User: The target is an ATPase from Bacillus sp. FJAT-27225, possibly just one domain: MPESAPEFTITRTLNARRELVWRAWTEEKELADWLPSTPMESISFDVREGGRYRYTMVNNETGEEYPTGGVFLDVVPFERLVFTWGYPDAPIEDSPVVTLTLTALGDRTEMIFNLRGFAGHPGDRYVYDGWSDALDKIVKKYT

The starting design is a 77-residue minibinder: MESEEIFDAVFDIIPEFPDEVKRELKNPKGEKKLYRRVKKRLKKRGVDISDDKEFSRWLWNALFGHQFNKNQKAARQ

Here is the predicted structure of the unmutated complex.
């Protein structure tokens, strides 16, 4: 993405240690619990630098499928996960980039989600609100 | 015009082309055709994006964002 690309950040605190939060983002069974309308069998995550991932969101009313995926750019266990996000076959250089940062707060975790490549704000009913809802599902798991 | 305003303009017109958008994404030659149609529609609305690289990037991201939003609307009920 160019240096001037739009971006937004969402921060959440979770009542879980970083190791549990990390599993929510890296284990397919955990991903299935919070990825929106995503069948378990569609999830394939190769969580390593240069690894590819894919999942398919399905519209509950129409059955329409929305394949999603990208490439992991940086993987620092329990601390940082950086990956492209969009169409599975999209060019890496032009793809939006998620940077996920986990910081220990004792037995809790501060999770910082940054998406570069989309403009967004609370209440936009677009990509920001979609990710906010998804992240809240992760938070609720450890309430 | 700021990058956020350009993105918003591109994003807002995508619903006018839902079926065309899906078909053109699967066809490499169709991407160029889609770009021309979207640019024409934006220009009628007073938005003229002259940088082709910037336009292509915004179009790709907006197309994906709309598909993501369709799925998320069902979840926000």
């Amino acid at each position: 993405m160019p240096e001037s690309a739009p971006e937004f950040t969402i921060t959440r605190t979770l009542n879980a240690r970083r190791e549990l939060v990390w599993r929510a983002w890296t284990e397919e069974k955990e991903l299935a619990d919070w990825l929106p309308s995503t069948p378990m069998e569609s999830i394939s995550f190769d969580v390593r630098e240069g690894g590819r991932y894919r999942y398919t969101m399905v519209n509950n009313e129409t059955g329409e499928e929305y394949p999603t995926g990208g490439v992991f750019l940086d993987v620092v266990p329990f601390e940082r996960l950086v990956f492209t996000w969009g169409y599975p076959d999209a060019p890496i250089e032009d793809s939006p980039v998620v940077t996920l940062t986990l910081t220990a707060l004792g037995d809790r975790t501060e999770m910082i989600f940054n998406l570069r490549g989309f403009a967004g704000h609370p209440g936009d009913r677009y990509v920001y609100d979609g990710w906010s809802d998804a992240l809240d599902k992760i938070v609720k798991k450890y309430t | 015009m700021e990058s956020e305003e350009i993105f918003d303009a591109v994003f807002d017109i995508i619903p006018e082309f839902p079926d065309e958008v899906k078909r053109e994404l699967k066809n490499p030659k169709g991407e160029k055709k889609l770009y021309r149609r979207v640019k024409k529609r934006l220009k009628k609305r007073g938005v003229d994006i002259s940088d082709d690289k910037e336009f292509s990037r915004w179009l790709w991201n907006a197309l994906f964002g709309h598909q993501f939003n369709k799925n998320q609307k069902a979840a926000r009920q």

How does it sit?

Advisor: It has no reliably predicted position on the target, so there are no contacts to describe yet. Every structure and binding outcome here is computed, not measured. All mutations are in the binder, and each mutant is compared with the current lead, initially this design.

User: Would Asn61 to Asp, Phe68 to Tyr and Lys70 to Met strengthen binding?

Advisor: No, predicted binding weakens. All three lie in helix 4, but neither design docks convincingly, so contacts cannot explain the drop.

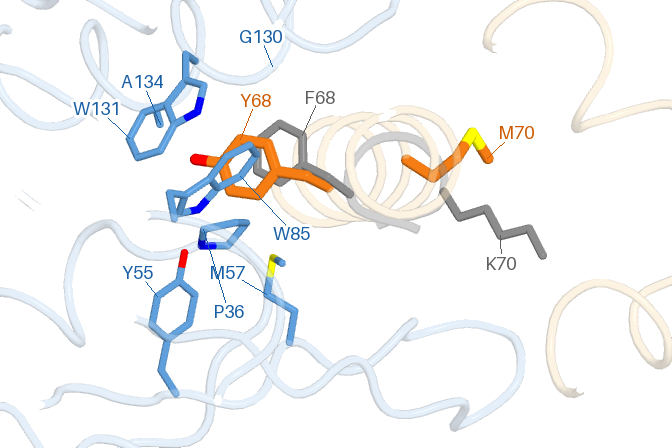
Phe68 to Tyr and Lys70 to Met near target Met57 and Trp85, with old side chains gray, new ones orange and target residues blue. In every panel, a dashed line is a polar contact in that particular model; the text goes by what most predictions agree on, which may be fewer bonds.

User: Should Trp60 to Glu with Leu63 to Asn be avoided?

Advisor: Not necessarily; the pair is predicted to be neutral. Helix 4 becomes more polar, and the binder still has no clear placement.

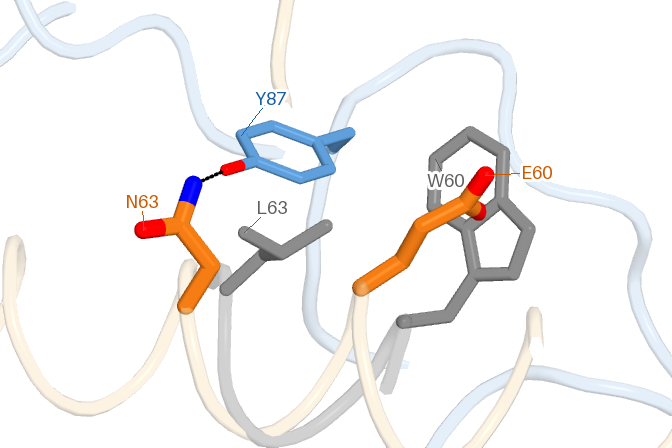
Trp60 to Glu and Leu63 to Asn near target Tyr87.

User: Are Leu63 to Phe, Phe64 to Leu and Lys70 to Gln enhancing, neutral or detrimental?

Advisor: Neutral, as modelled. Swapping the two hydrophobic side chains and removing a charge leaves the docking unresolved.

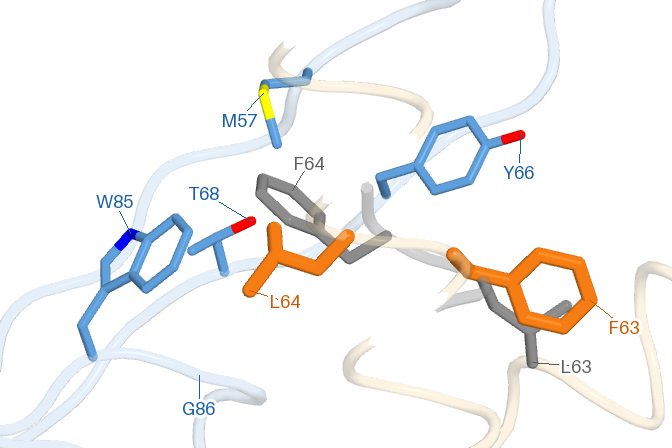
Phe64 to Leu and Leu63 to Phe near target Tyr66 and Trp85.

User: Would Gln67 to Phe, Asn71 to Phe and Gln72 to Met tighten binding?

Advisor: Yes, predicted binding is far stronger, and this becomes the current lead. Helix 4 now docks: Phe67 lies against target Tyr66, Pro67 and Tyr87, Phe71 against target Pro36, Ser37, Met57 and Tyr66, and Met72 against target Gly130. Replacing polar amides with hydrophobic groups probably suits this largely nonpolar surface, though the credit is shared.

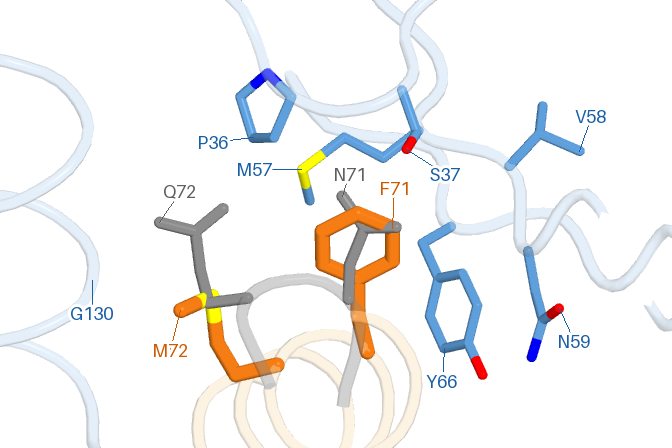
Asn71 to Phe and Gln72 to Met near target Pro36, Met57, Tyr66 and Gly130.

User: Should I avoid Phe7 to Tyr, Gly65 to Ile and Phe68 to Leu?

Advisor: Yes, predicted binding falls sharply, and the docking becomes uncertain. In the lead, Phe7 of helix 1 meets target Phe118, Gly65 grazes target Phe118 and Tyr126, and Phe68 covers target Met57, Trp85, Val127 and Gly130. Isoleucine may crowd the glycine's spot, and leucine may underfill the ring's.

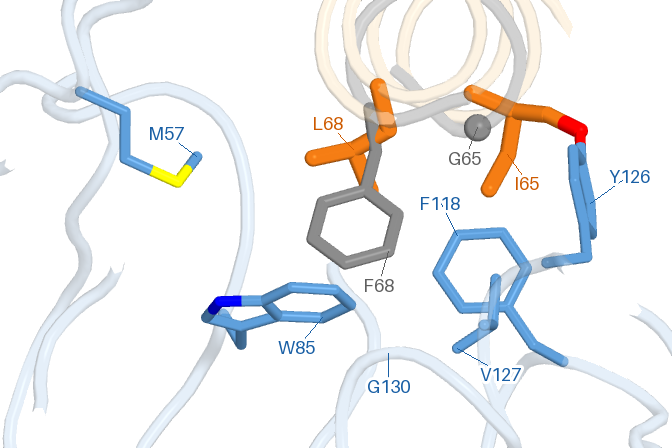
Phe68 to Leu and Gly65 to Ile near target Trp85, Phe118 and Tyr126.

User: How would you classify Ser3 to Met, Phe71 to Ile and Arg76 to Gln?

Advisor: Neutral in the prediction, so the lead stays. Met3 loses the hydrogen bond to target Ser4. Ile71 keeps target Met57 and Tyr66, trading Pro36 and Ser37 for Asn59. Position 76 moves its hydrogen bond from target Arg125's backbone to Asp133. Gains and losses may cancel.

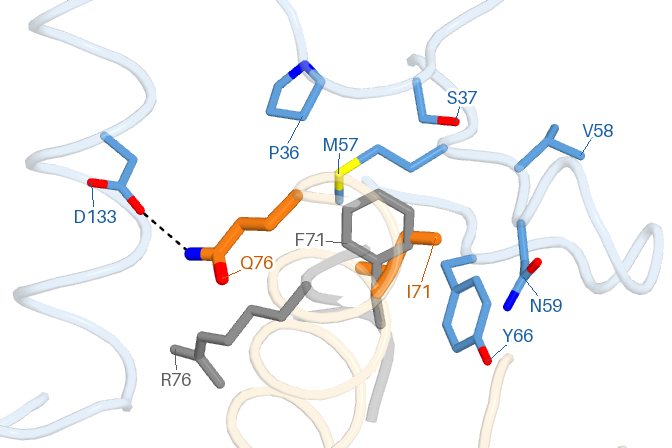
Phe71 to Ile and Arg76 to Gln near target Met57, Tyr66 and Asp133.

User: With Arg57 to Glu, Phe67 to Tyr and Arg76 to Leu, would binding get stronger?

Advisor: No, it is predicted to be much weaker. Arg57's salt bridge with target Asp94 gives way to two neighboring negative charges, a plausible cause. Leu76 also loses the hydrogen bond to target Arg125, while Tyr67 keeps its ring contacts and adds a hydrogen bond to target Pro67's backbone.

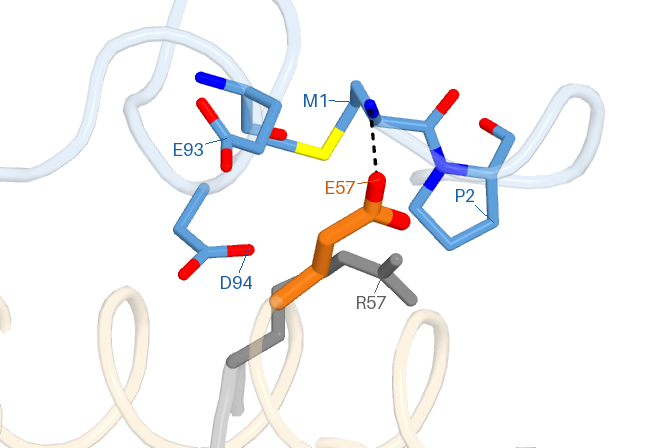
Arg57 to Glu near target Glu93 and Asp94.

User: Are Asn61 to His, Leu63 to Ile and Phe68 to Ile best avoided?

Advisor: Yes, modelled binding drops steeply, with no dependable placement. In the lead, Asn61 hydrogen-bonds to target Asp94's backbone, and Leu63's backbone to target Tyr87. This is another setback involving the loss of Phe68, suggesting its ring matters, though it never changes alone.

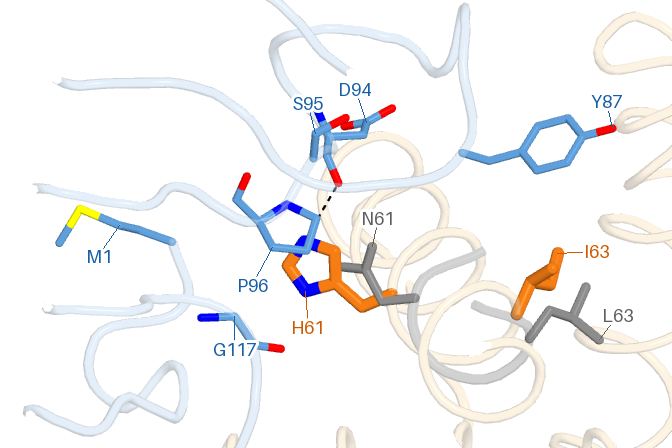
Asn61 to His and Leu63 to Ile near target Tyr87, Asp94 and Pro96.

User: Where do Phe55 to Leu, Asn69 to Asp and Ala75 to Tyr fall?

Advisor: They enhance predicted affinity and join the lead. Alanine had no lasting contact, whereas Tyr75 reaches target Pro36 and Ser37 and hydrogen-bonds to Lys137, the likeliest source of the gain. Position 69 stays against target Tyr126, and position 55 has no stable contact either way.

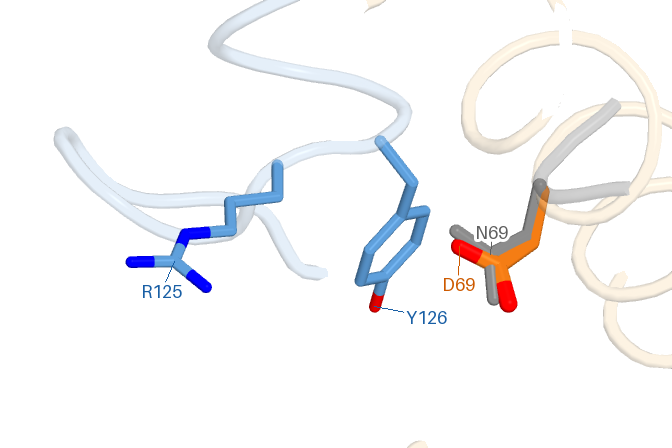
Asn69 to Asp near target Arg125 and Tyr126.

User: Would Lys26 to Val with Phe71 to Gly improve binding?

Advisor: No, predicted binding weakens greatly. Glycine only brushes target Met57 and Tyr66, probably leaving a gap where the ring sat. Val26, in helix 2, also loses the lysine's contact with target Tyr87.

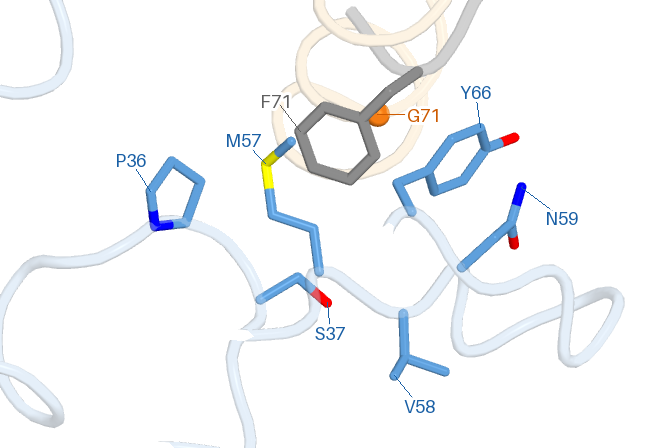
Phe71 to Gly near target Pro36, Met57 and Tyr66.

User: Should Trp58 to Met with Phe71 to Ile be avoided?

Advisor: Yes, the predicted loss is large. Met58 lets go of target Pro6, Ile71 holds only target Met57, and binder Lys70 loses its salt bridge with target Glu64. Ile71 appeared in an earlier neutral mutant, so losing Trp58, or the changed context, may matter here.

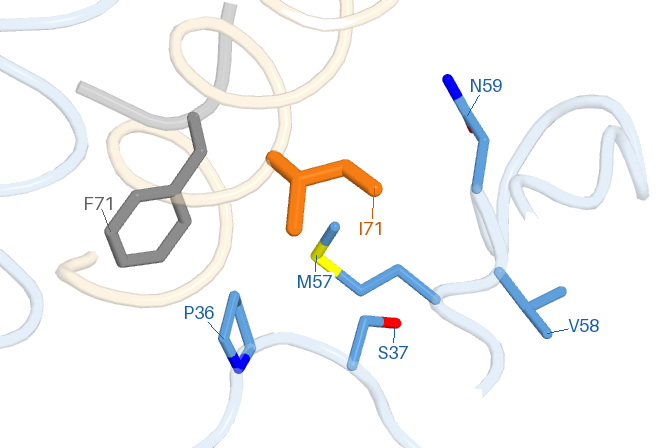
Phe71 to Ile near target Pro36, Ser37 and Met57.

User: What is the effect of Phe64 to Met, Asp69 to Ala and Tyr75 to Trp?

Advisor: Strongly detrimental, as computed. Met64 keeps target Trp85, Gly86 and Phe118 but loses Thr68 and Tyr87. Trp75 still touches target Lys137 without the hydrogen bond, and Ala69 stays on target Tyr126. The missing ring at 64 and hydroxyl at 75 could both contribute.

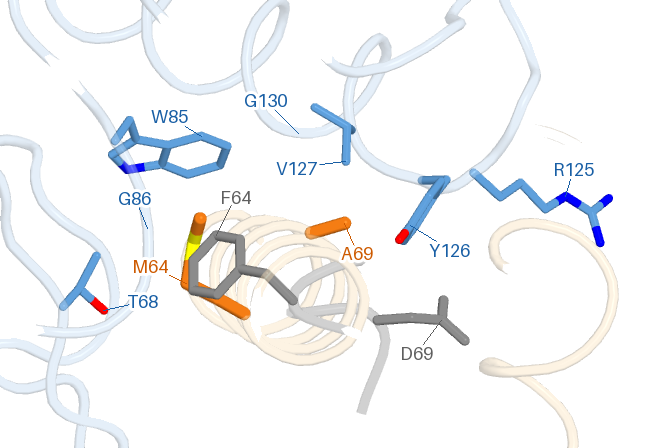
Phe64 to Met and Asp69 to Ala near target Trp85 and Tyr126.

User: Would Phe64 to Tyr, Phe68 to Pro and Asp69 to Trp strengthen the interaction?

Advisor: No, it is predicted to be far weaker, and the binder no longer settles in place. Proline removes the ring resting on target Met57 and Trp85 and probably distorts helix 4. The larger residues at 64 and 69 may also fit poorly.

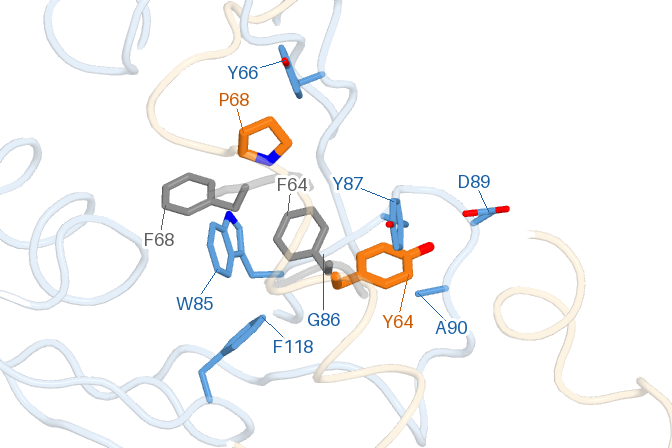
Phe64 to Tyr and Phe68 to Pro near target Trp85, Tyr87 and Phe118.

User: Should I steer clear of Trp58 to Val, Phe71 to Ser and Tyr75 to Met?

Advisor: Yes, expected binding drops a long way. Val58 loses target Pro6, and Ser71 retains only target Tyr66. Met75 keeps target Pro36 and Ser37 and adds Met57 and Val58, but cannot replace the hydrogen bond to Lys137. Three aromatic rings go at once, so the blame is unclear.

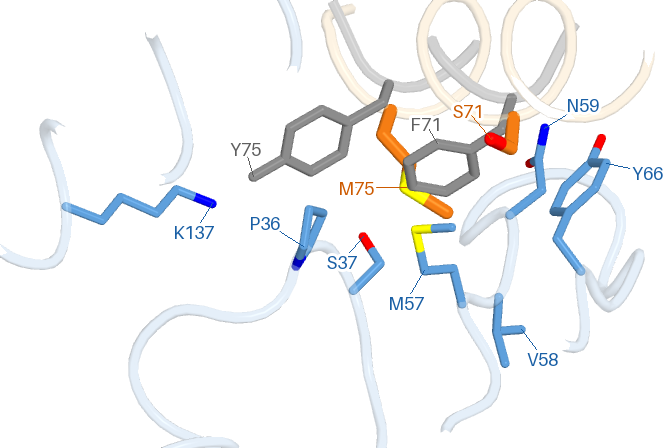
Tyr75 to Met and Phe71 to Ser near target Pro36, Tyr66 and Lys137.

User: Is Lys53 to Glu with Met72 to Pro enhancing, neutral or detrimental?

Advisor: Highly detrimental in the prediction, with no trustworthy docking. Lys53 had no persistent contact, while Met72 rested on target Gly130. Proline lacks the backbone hydrogen a helix needs, making it the likelier cause.

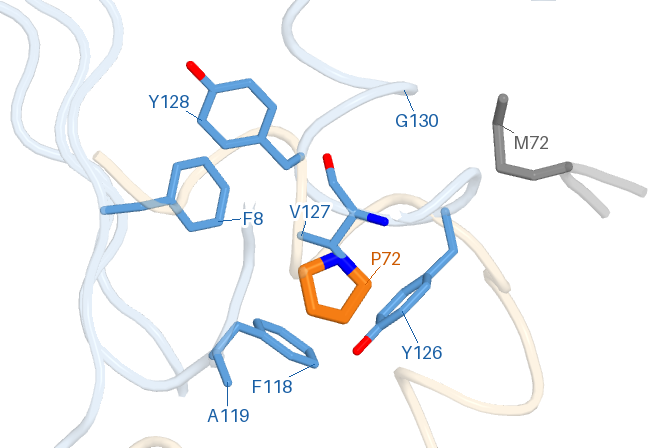
Met72 to Pro near target Tyr126, Val127 and Gly130.

User: Would Ser3 to Tyr with Asn61 to Arg bind more strongly?

Advisor: Yes, predicted binding improves, and this becomes the current lead. Tyr3 extends the serine's contacts to cover target Met1, Pro2, Ser4, Ala5 and Pro6, and hydrogen-bonds to Gly117's backbone. Position 61 stays on target Pro96 and switches its hydrogen bond from Gly117's backbone to Asp94's. Binder Arg57 gains a salt bridge with target Glu93. Broader coverage and positive charge beside this acidic loop may both help.

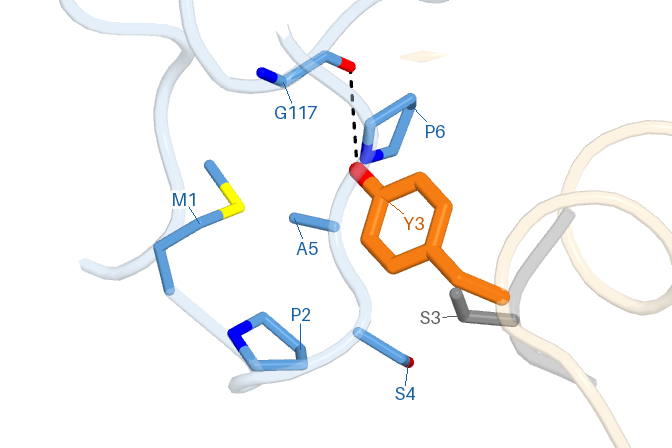
Ser3 to Tyr near target Met1, Pro2, Pro6 and Gly117.

User: Should Tyr3 to Phe, Arg61 to His and Phe64 to Leu be avoided?

Advisor: Yes, predicted binding falls heavily, and the binder shifts. Lacking the hydroxyl, Phe3 loses the hydrogen bond to target Gly117 and touches only Pro6 and Ala119. His61 leaves target Asp94 for Gly117 and Phe118, and Leu64 loses target Thr68 and Trp85. Any of these could contribute.

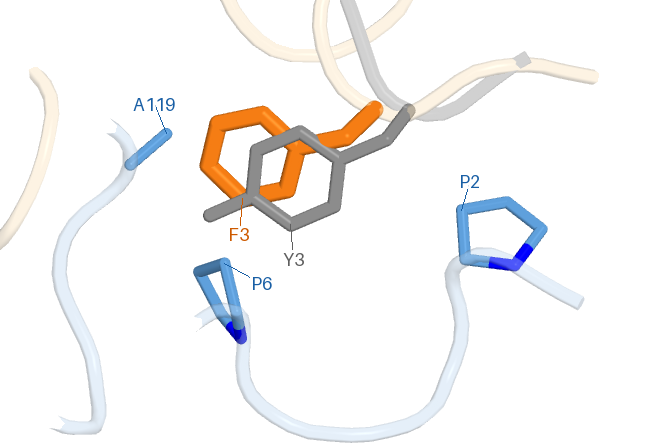
Tyr3 to Phe near target Pro2, Pro6 and Ala119.

User: Which design is best overall, and what does this target want?

Advisor: The best is the lead carrying Tyr3, Leu55, Arg61, Phe67, Asp69, Phe71, Met72 and Tyr75: MEYEEIFDAVFDIIPEFPDEVKRELKNPKGEKKLYRRVKKRLKKRGVDISDDKELSRWLWRALFGHFFDKFMKAYRQ

It has a confidently modelled interface and far stronger predicted binding than the start.

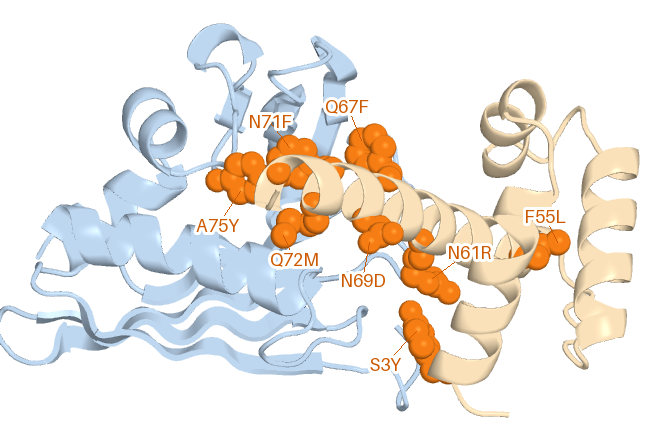
The whole complex, target pale blue and binder pale orange, with side chains that differ from the start as orange spheres.

The predictions favor a hydrophobic face on helix 4. Binder Phe64 and Phe68 cover the area around target Trp85, Phe67 and Phe71 meet target Tyr66, Trp60 lies along the target's Tyr87 loop, and Met72 rests on target Tyr126 and Gly130.

At the edges, they favor tyrosines at binder positions 3 and 75, which both pack and hydrogen-bond, arginines at 57 and 61 by target Asp94, and Lys70 opposite target Glu64.

They disfavor proline in helix 4, negative charge at 57, bulk at 65, very small residues at 71, and replacing Trp58, Phe64 or Phe68 in the docked binder. Because every mutant combines mutations, these preferences for single positions remain inferences.